Biochemist: The nanobody covers a patch of strands, helices and loops, where leucines lie among charged side chains, on the SseB protein C-terminal domain-containing protein from Arenimonas oryziterrae.

The target sequence is: MSAEWEQLDRTAKSAMTAVLKKYRDVQCAYLLKRFDEGGVSHFTLSIVFDGEANSEAINAAISAFAGVAPPEKELEVLLLTPDLQRKVIAQAKAEPFYVRD

The starting nanobody is: QVQLVESGGGLVQAGDSLRLSCAASGRGLSLLTVAWFRQAPGKEREFVAAIKMDTGSTYYADSVRGRFTISKDNAKNTVNLRMNSLKSEDTAIYYCAAVRLLGRFFPTRPDEYEYWGQGTQVTVSS

This is the structural model for those sequences.
């Protein structure tokens, strides 16, 4: 991962943490990099909610990412079920950047 | 959590049109990316088309672009695939699949989709 990618990753995680912590129904969140069929990389925010998805929390995270990312970098948002969360942890060896205290 | 049921398959002649429907039930349906895949005998499942339930944005495989149209009806929670100018190579089992993924990205690999219907057979005779 290049230095630019590492800095965007850290900055995006910091910005999104600041807004997600305002929403008590966000349990935890992951930020993963994905590549599409053309080799273009995308960031995916994967969120666990305590029930129904909260559109305000999702929009706040999208806005926070947009505030620090180049205009051409867009954020995908994946909503995790318990089954999908297990797959994300196992397959990507992923750790959340945000966990509700 | 999400259930998908396909319908509308059948036997048609080359050049005919056919409309498939995918009925979705469960929670968070407006957050779904919904896709059609198809699997011909002896082949792997291949991506056909997808739609974002929130924006209505669509994406098509090159082999069907211009012939197939994917659309949604949020009131009925259905996704439809209108297939025009059908060819024998369109013969396959058609599957509806879904994942709660927001944004402009359309996954085209089957392992990126969480929910699957049972499939509906489309057979195109010459």
């Amino acid at each position: 991962m290049s230095a630019e990618w590492e800095q965007l990753d850290r900055t995006a995680k910091s910005a999104m943490t600041a807004v997600l912590k305002k929403y008590r129904d966000v349990q935890c969140a992951y930020l993963l990099k994905r590549f599409d069929e053309g080799g273009v990389s995308h960031f995916t925010l994967s969120i666990v909610f305590d029930g129904e998805a909260n559109s305000e929390a999702i929009n706040a995270a999208i806005s926070a990412f947009a505030g620090v990312a180049p205009p051409e970098k867009e954020l995908e948002v994946l909503l995790l079920t318990p089954d999908l969360q297990r797959k994300v942890i196992a397959q990507a060896k992923a750790e959340p950047f945000y966990v509700r205290d | 959590q999400v259930q998908l049921v396909e319908s509308g398959g059948g036997l048609v002649q080359a050049g005919d049109s056919l409309r498939l429907s995918c009925a979705a039930s469960g929670r968070g349906l407006s957050l779904l990316t919904v896709a059609w895949f198809r699997q011909a005998p002896g082949k792997e499942r291949e991506f056909v088309a997808a739609i974002k339930m929130d924006t209505g944005s669509t994406y098509y495989a090159d082999s069907v672009r211009g012939r197939f149209t994917i659309s949604k009806d949020n009131a009925k929670n259905t996704v439809n695939l209108r297939m025009n100018s059908l060819k024998s190579e369109d013969t396959a089992i058609y599957y509806c699949a879904a994942v709660r993924l927001l944004g402009r990205f359309f996954p085209t690999r089957p392992d990126e989709y969480e929910y699957w219907g049972q499939g509906t057979q489309v057979t195109v005779s010459s």

How do they meet?

Structural biologist: All structures and outcomes here are computed, not measured. With each chain numbered sequentially, the nanobody's CDR3 runs along a target strand, making backbone hydrogen bonds from its Arg100 and Leu102 to target Leu79 and Val77. Salt bridges reach target Arg34, Glu52 and Glu74.

Biochemist: What does T108G do in CDR3?

Structural biologist: It is predicted to be strongly deleterious. Binder Thr108 hydrogen-bonds to target Glu37, and the mutant has no reliable docking arrangement. Glycine removes the hydroxyl and may also loosen the loop.

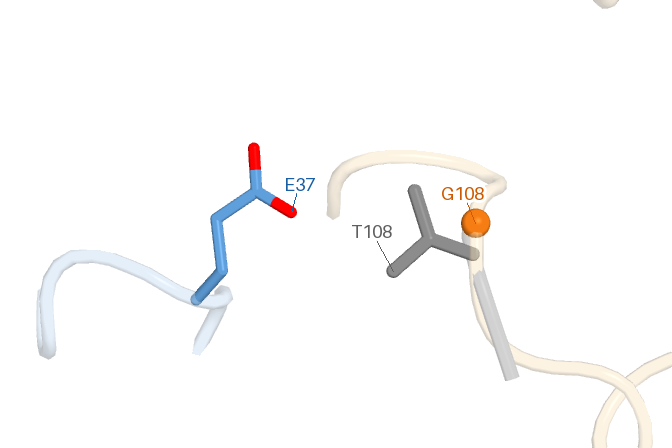
T108G overlaid on the earlier pose near target Glu37, with the old side chain gray, the new residue orange and the target blue. Dashes in these pictures mark polar contacts in a single prediction; some don't hold up in repeat predictions, and the text doesn't count them.

Biochemist: And L101I, in the same loop?

Structural biologist: Computed binding goes down sharply. Binder Leu101 rests against target Leu78, but with isoleucine the nanobody cannot be placed with confidence. Both are hydrophobic, so the likely problem is shape: isoleucine branches right beside the backbone.

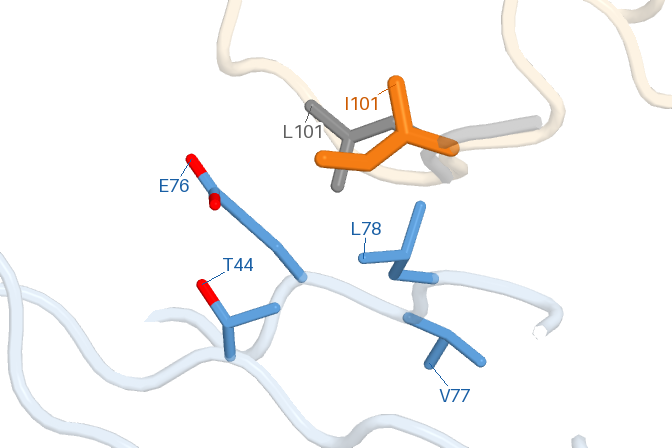
L101I beside target Thr44, Glu76, Val77 and Leu78.

Biochemist: How does G103N fare?

Structural biologist: It is expected to hurt badly. Binder Gly103 only grazes target Leu75 and Glu76, yet the mutant finds no convincing fit. CDR3 may need glycine's small size or backbone freedom here.

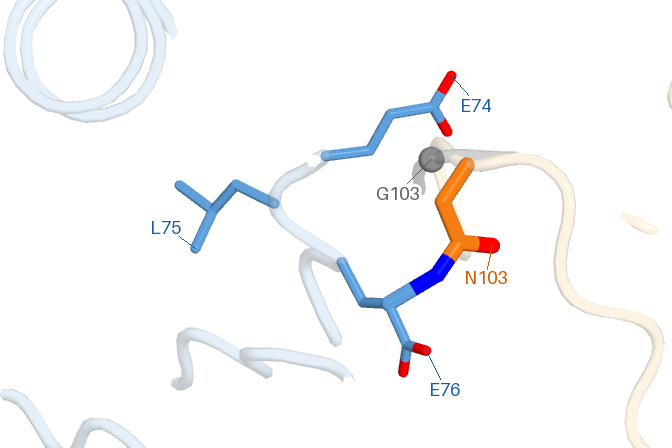
G103N near target Glu74, Leu75 and Glu76.

Biochemist: What about three CDR3 edits together, V99F/L101V/Y115N?

Structural biologist: They are expected to reduce affinity greatly. Binder Val99 and Tyr115 lightly touch target Leu78 and Thr81, respectively, while binder Leu101 packs against that same leucine. The mutant's placement is uncertain, and I cannot separate the added bulk at 99 from the two smaller side chains.

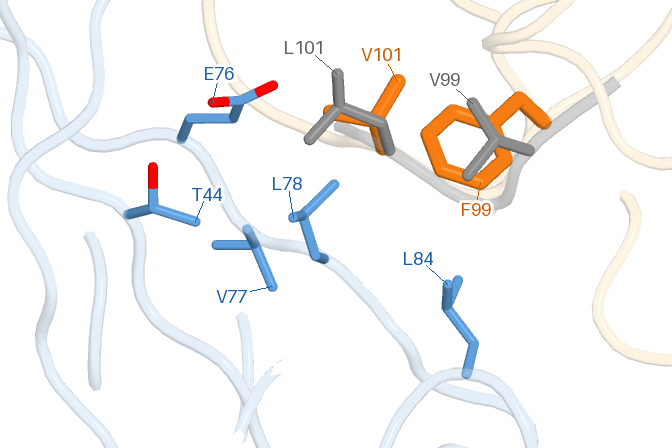
L101V and V99F with target Glu76, Val77, Leu78 and Leu84.

Biochemist: And E112W/E114L, further along CDR3?

Structural biologist: The pair is predicted to be highly deleterious. Binder Glu112 forms a salt bridge with target Arg34, and binder Glu114 hydrogen-bonds to target Thr81. Neither replacement has a carboxylate to make those bonds, which may explain why no dependable complex emerges.

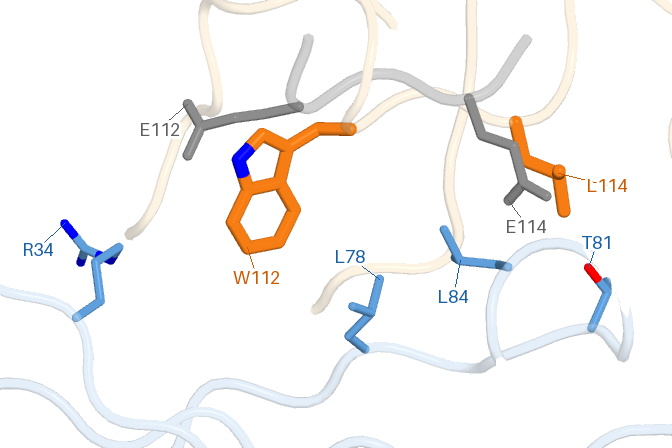
E112W/E114L among target Arg34, Leu78, Thr81 and Leu84.

Biochemist: What happens with R100Y/E114D?

Structural biologist: Computed binding falls steeply. Binder Arg100 lies against target Leu79, and binder Glu114 against target Thr81 and Leu84. The new contacts are unresolved; the ring may fit poorly, or the shorter acid may fail to reach its partner.

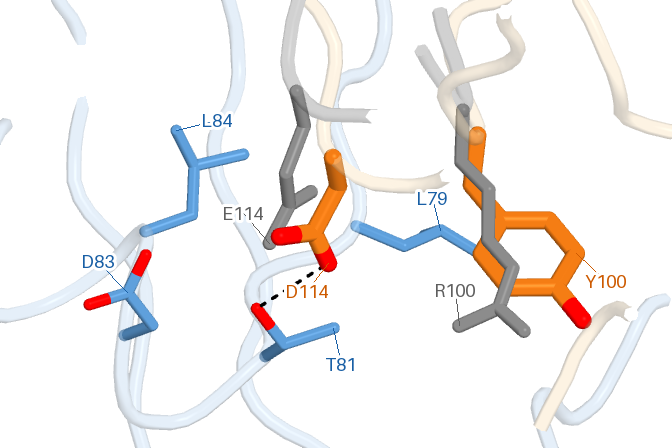
R100Y/E114D near target Leu79, Thr81, Asp83 and Leu84.

Biochemist: L31V/L102F/F105Y spans CDR1 and CDR3. What is its outcome?

Structural biologist: It is expected to hurt severely. Binder Leu31 contacts target Leu79, binder Leu102 meets target Ile58, and binder Phe105 lies on target Asp36 and Glu76. With all three reshaped, there is no trustworthy bound structure, and no one edit can be blamed.

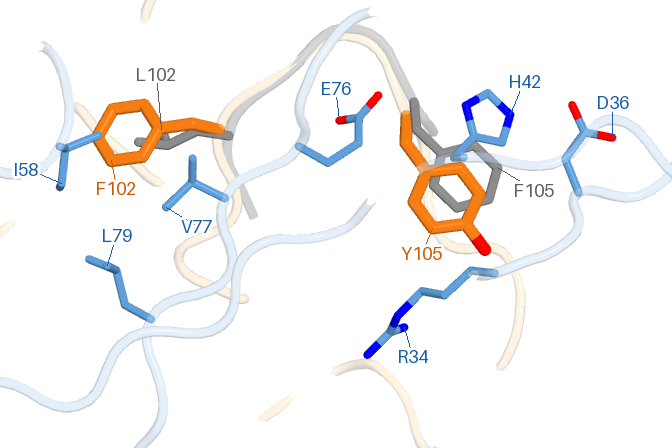
L102F and F105Y with target Asp36, Ile58, Glu76 and Val77.

Biochemist: What about R100P alone?

Structural biologist: It is predicted to be beneficial, and becomes the running best. Binder Pro100 keeps the backbone hydrogen bond and packing with target Leu79, and adds packing against target Leu84. Proline's carbonyl can still accept a hydrogen bond, while its ring plausibly suits the leucines and steadies the loop. The gain comes despite binder Glu114 now lying near the similarly charged target Asp83.

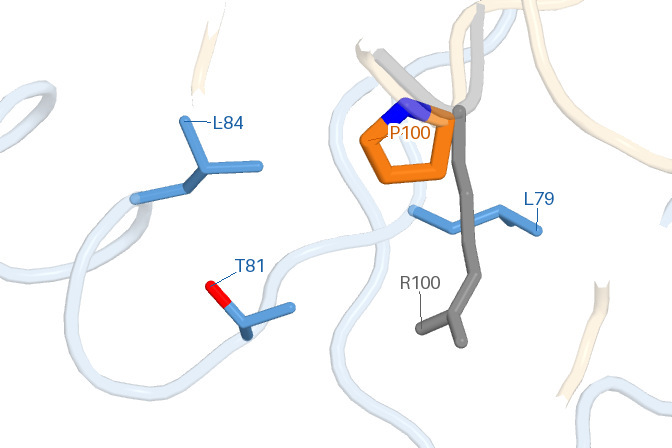
R100P beside target Leu79, Thr81 and Leu84.

Biochemist: With Pro100 carried forward, what does R27S/F105Y/Y113R do?

Structural biologist: Computed binding goes far down. In CDR1, Arg27 has a salt bridge to target Glu52, which serine merely brushes. Binder Tyr105 keeps target Glu76 but trades target Asp36 and His42 for Arg34, and binder position 113 loses a faint contact with target Lys87. The missing salt bridge is a plausible cause, though it is not isolated.

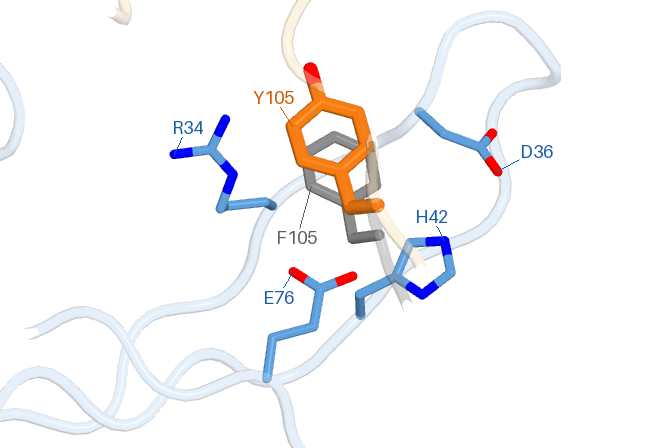
F105Y among target Arg34, Asp36, His42 and Glu76.

Biochemist: And L101I/F105H?

Structural biologist: This mutant is expected to reduce affinity markedly. In the running best, Leu101 contacts target Leu78, and the Phe105 ring covers target Asp36, His42 and Glu76. The mutant does not dock reliably. Since L101I is already damaging alone, this says little about histidine.

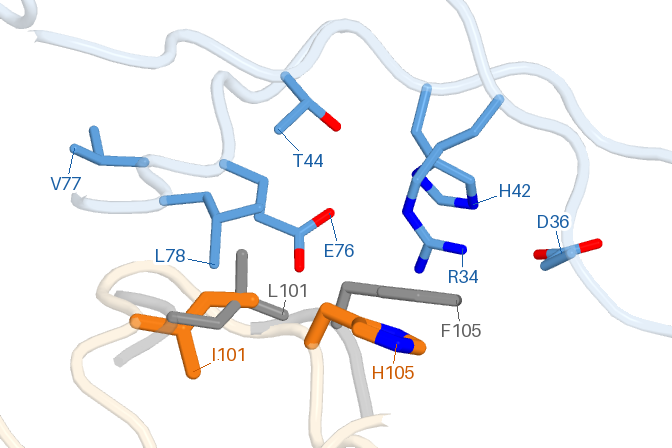
L101I/F105H with target Asp36, His42, Glu76 and Leu78.

Biochemist: How does L102Y/E114M compare?

Structural biologist: It is predicted to be very deleterious. Binder Leu102 nestles against target Ile58 and Val77, while binder Glu114 touches target Leu84. Methionine would remove the repulsion from target Asp83, yet no clear binding mode results. Tyrosine may be too bulky, although either edit could be responsible.

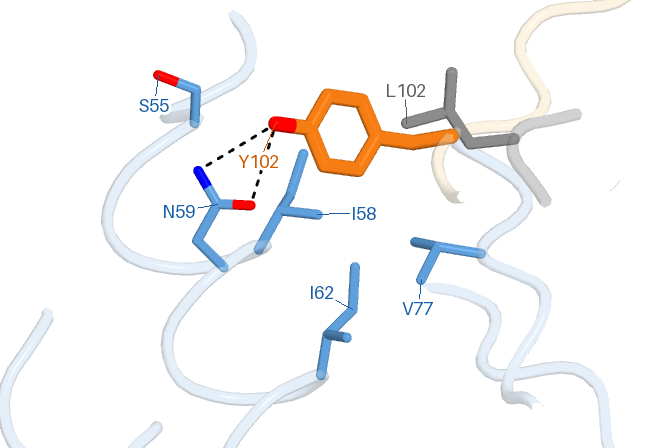
L102Y near target Ile58, Asn59, Ile62 and Val77.

Biochemist: What about F105L by itself?

Structural biologist: It is predicted to be neutral, so the running best keeps Phe105. Leucine gives up target Asp36 and His42 but still packs against target Glu76, which gains hydrogen bonds from the binder backbone at 104 and 105. Those changes may cancel out, and an aromatic ring seems dispensable.

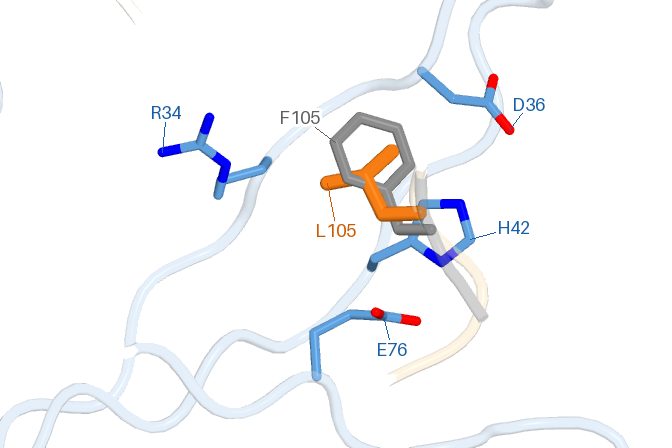
F105L beside target Arg34, Asp36, His42 and Glu76.

Biochemist: And the neighbouring edits L101G/L102R?

Structural biologist: Together they are expected to hurt a great deal. Binder Leu101 covers target Leu78, and binder Leu102 sits against target Ile58 and Val77. Glycine removes the first side chain, and arginine would bring a charge to the second's nonpolar partners. Either change could explain why the mutant settles into no credible position.

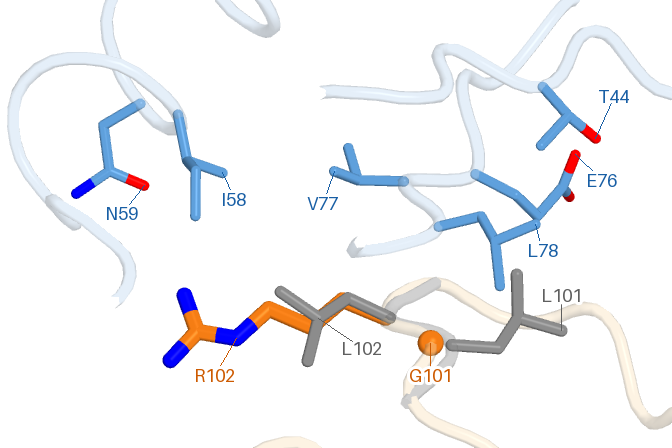
L101G/L102R overlaid on the earlier pose near target Ile58, Glu76, Val77 and Leu78.

Biochemist: What comes of L101R/D111E?

Structural biologist: Computed binding goes up, and both edits join the running best. Where binder Leu101 packs against target Leu78, arginine instead hydrogen-bonds to target Thr44 and forms a salt bridge with target Glu76, apparently outweighing its closeness to the positive target Arg34. Binder Glu111 just reaches target Lys87, whereas aspartate has no steady partner. The binder backbone at 104 and 105 also gains bonds to target Glu76. The contacts suggest arginine matters more, but neither edit appears alone.

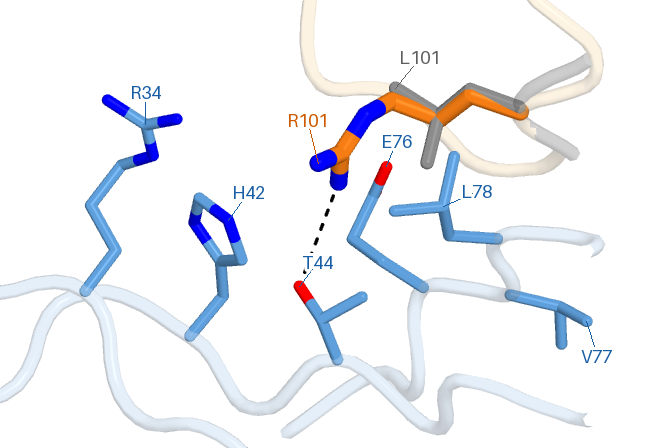
L101R with target Arg34, Thr44, Glu76 and Leu78.

Biochemist: On that background, what does R104K do?

Structural biologist: Computed binding stays about level, and the edit is not kept. Lysine at this CDR3 position preserves arginine's packing and salt bridge with target Glu74, along with the backbone hydrogen bond to target Glu76. Either long, positive side chain seems to serve.

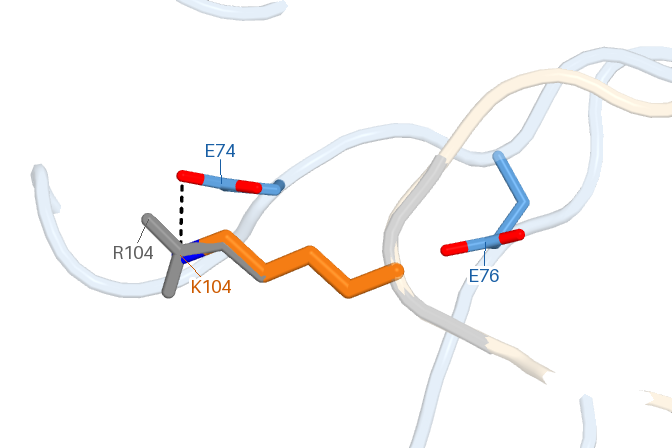
R104K beside target Glu74 and Glu76.

Biochemist: How about V99T?

Structural biologist: That edit is expected to reduce affinity sharply. Binder Val99 skims target Leu78 and Leu84, while threonine skims only Leu78. Binder residues 100 to 102 gain some packing, but the backbone bonds from 104 and 105 to target Glu76 disappear. Threonine is about valine's size, so its hydroxyl may be unwelcome beside the leucines and shift the loop.

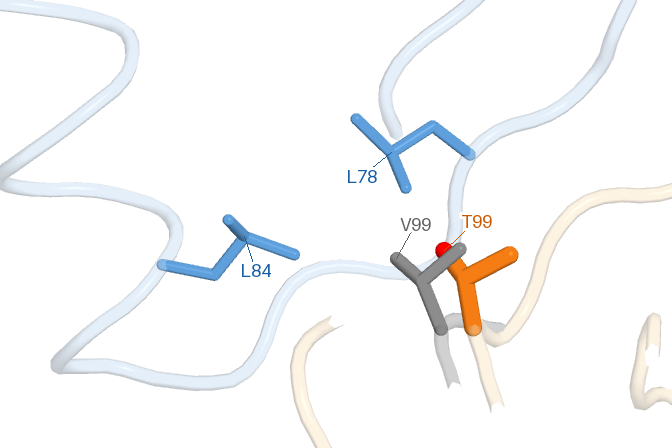
V99T near target Leu78 and Leu84.

Biochemist: And V99I/R104K/Y115W?

Structural biologist: The combination is expected to help, and all three edits enter the running best. Binder Ile99 packs against target Leu78 and binder Trp115 against target Thr81, where valine and tyrosine make only glancing contact. Binder Lys104 retains the bonds to target Glu74 and Glu76. Since R104K alone is neutral, the gain probably comes from fuller packing at 99, 115 or both.

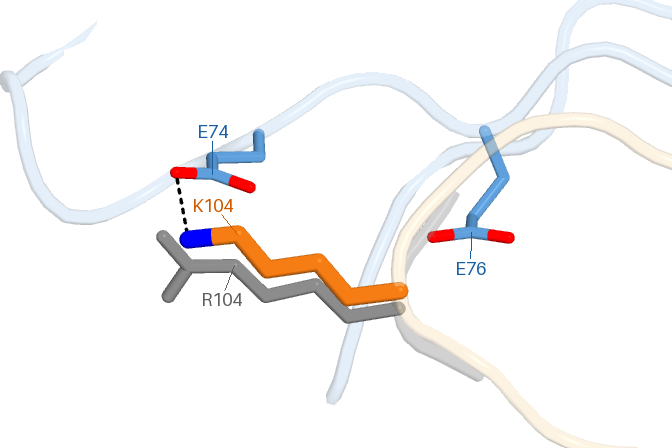
R104K in the triple mutant, with target Glu74 and Glu76.

Biochemist: What happens with L31D/G103R?

Structural biologist: Computed binding drops heavily. Binder Leu31 leans on target Leu79, binder Gly103 hardly reaches target Glu76, and the mutant's own contacts cannot be assigned. Aspartate is a poor partner for leucine, and arginine may crowd a spot where asparagine also fares badly, but the two effects are not separated.

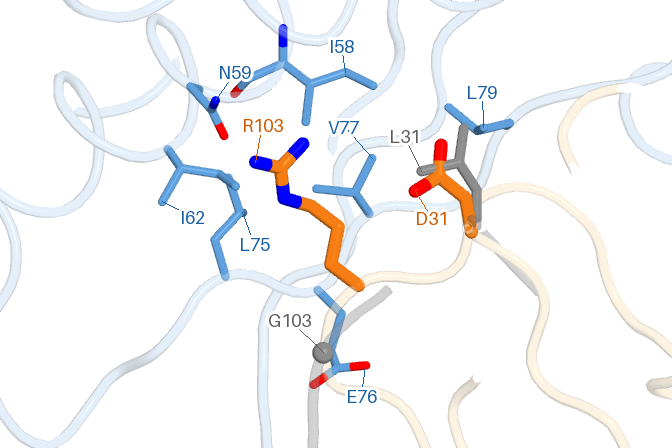
L31D/G103R overlaid on the earlier pose near target Leu75, Glu76, Val77 and Leu79.

Biochemist: How does L102R/K104H fare?

Structural biologist: It is predicted to be severely deleterious, leaving no well-defined complex. Binder Leu102 has packing and a backbone bond with target Val77, and binder Lys104 pairs with target Glu74. Arginine may suit that nonpolar contact poorly, while histidine, shorter and mostly uncharged, would probably weaken the salt bridge.

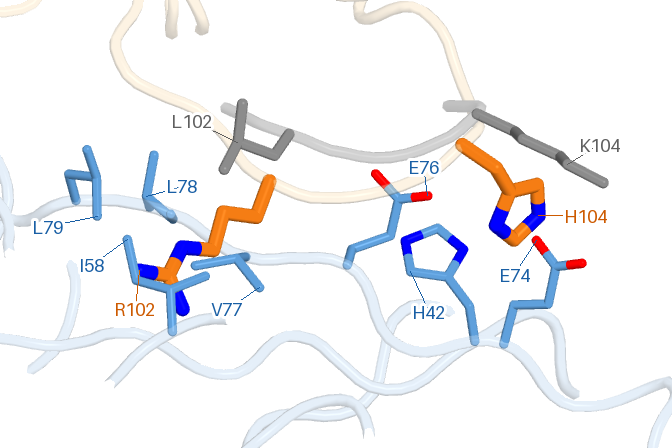
L102R/K104H with target Ile58, Glu74, Glu76 and Val77.

Biochemist: Which design is best overall?

Structural biologist: The one carrying V99I/R100P/L101R/R104K/D111E/Y115W. It is predicted to be far better than the starting nanobody, and its interface is modelled with confidence.

Its sequence is: QVQLVESGGGLVQAGDSLRLSCAASGRGLSLLTVAWFRQAPGKEREFVAAIKMDTGSTYYADSVRGRFTISKDNAKNTVNLRMNSLKSEDTAIYYCAAIPRLGKFFPTRPEEYEWWGQGTQVTVSS

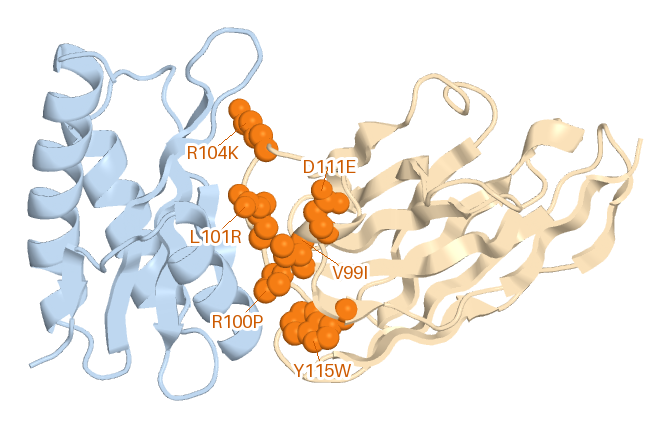
The whole final complex, with the target pale blue, the binder pale orange and the side chains that differ from the start as orange spheres.

Biochemist: So what does this target want from a binder?

Structural biologist: The predictions favor a CDR3 whose backbone at 100 and 102 pairs with target Leu79 and Val77, surrounded by well-fitted nonpolar side chains. Binder Ile99, Pro100 and Leu102, with Leu31 from CDR1, cover target Val77, Leu78, Leu79 and Leu84. Binder Trp115 rests on target Thr81, and binder position 105 takes phenylalanine or leucine.

Around that core, they favor complementary charges: binder Arg101 for target Glu76, lysine or arginine at binder 104 for target Glu74, binder Arg27 for target Glu52, and binder Glu112 for target Arg34.

On the binder, single edits argue against threonine at 99, isoleucine at 101, asparagine in place of Gly103 and glycine in place of Thr108. The predictions also disfavor aromatic or charged residues at 102 and replacing Arg27, Leu31, Glu112 or Glu114, though less certainly, since those changes appear only alongside other edits.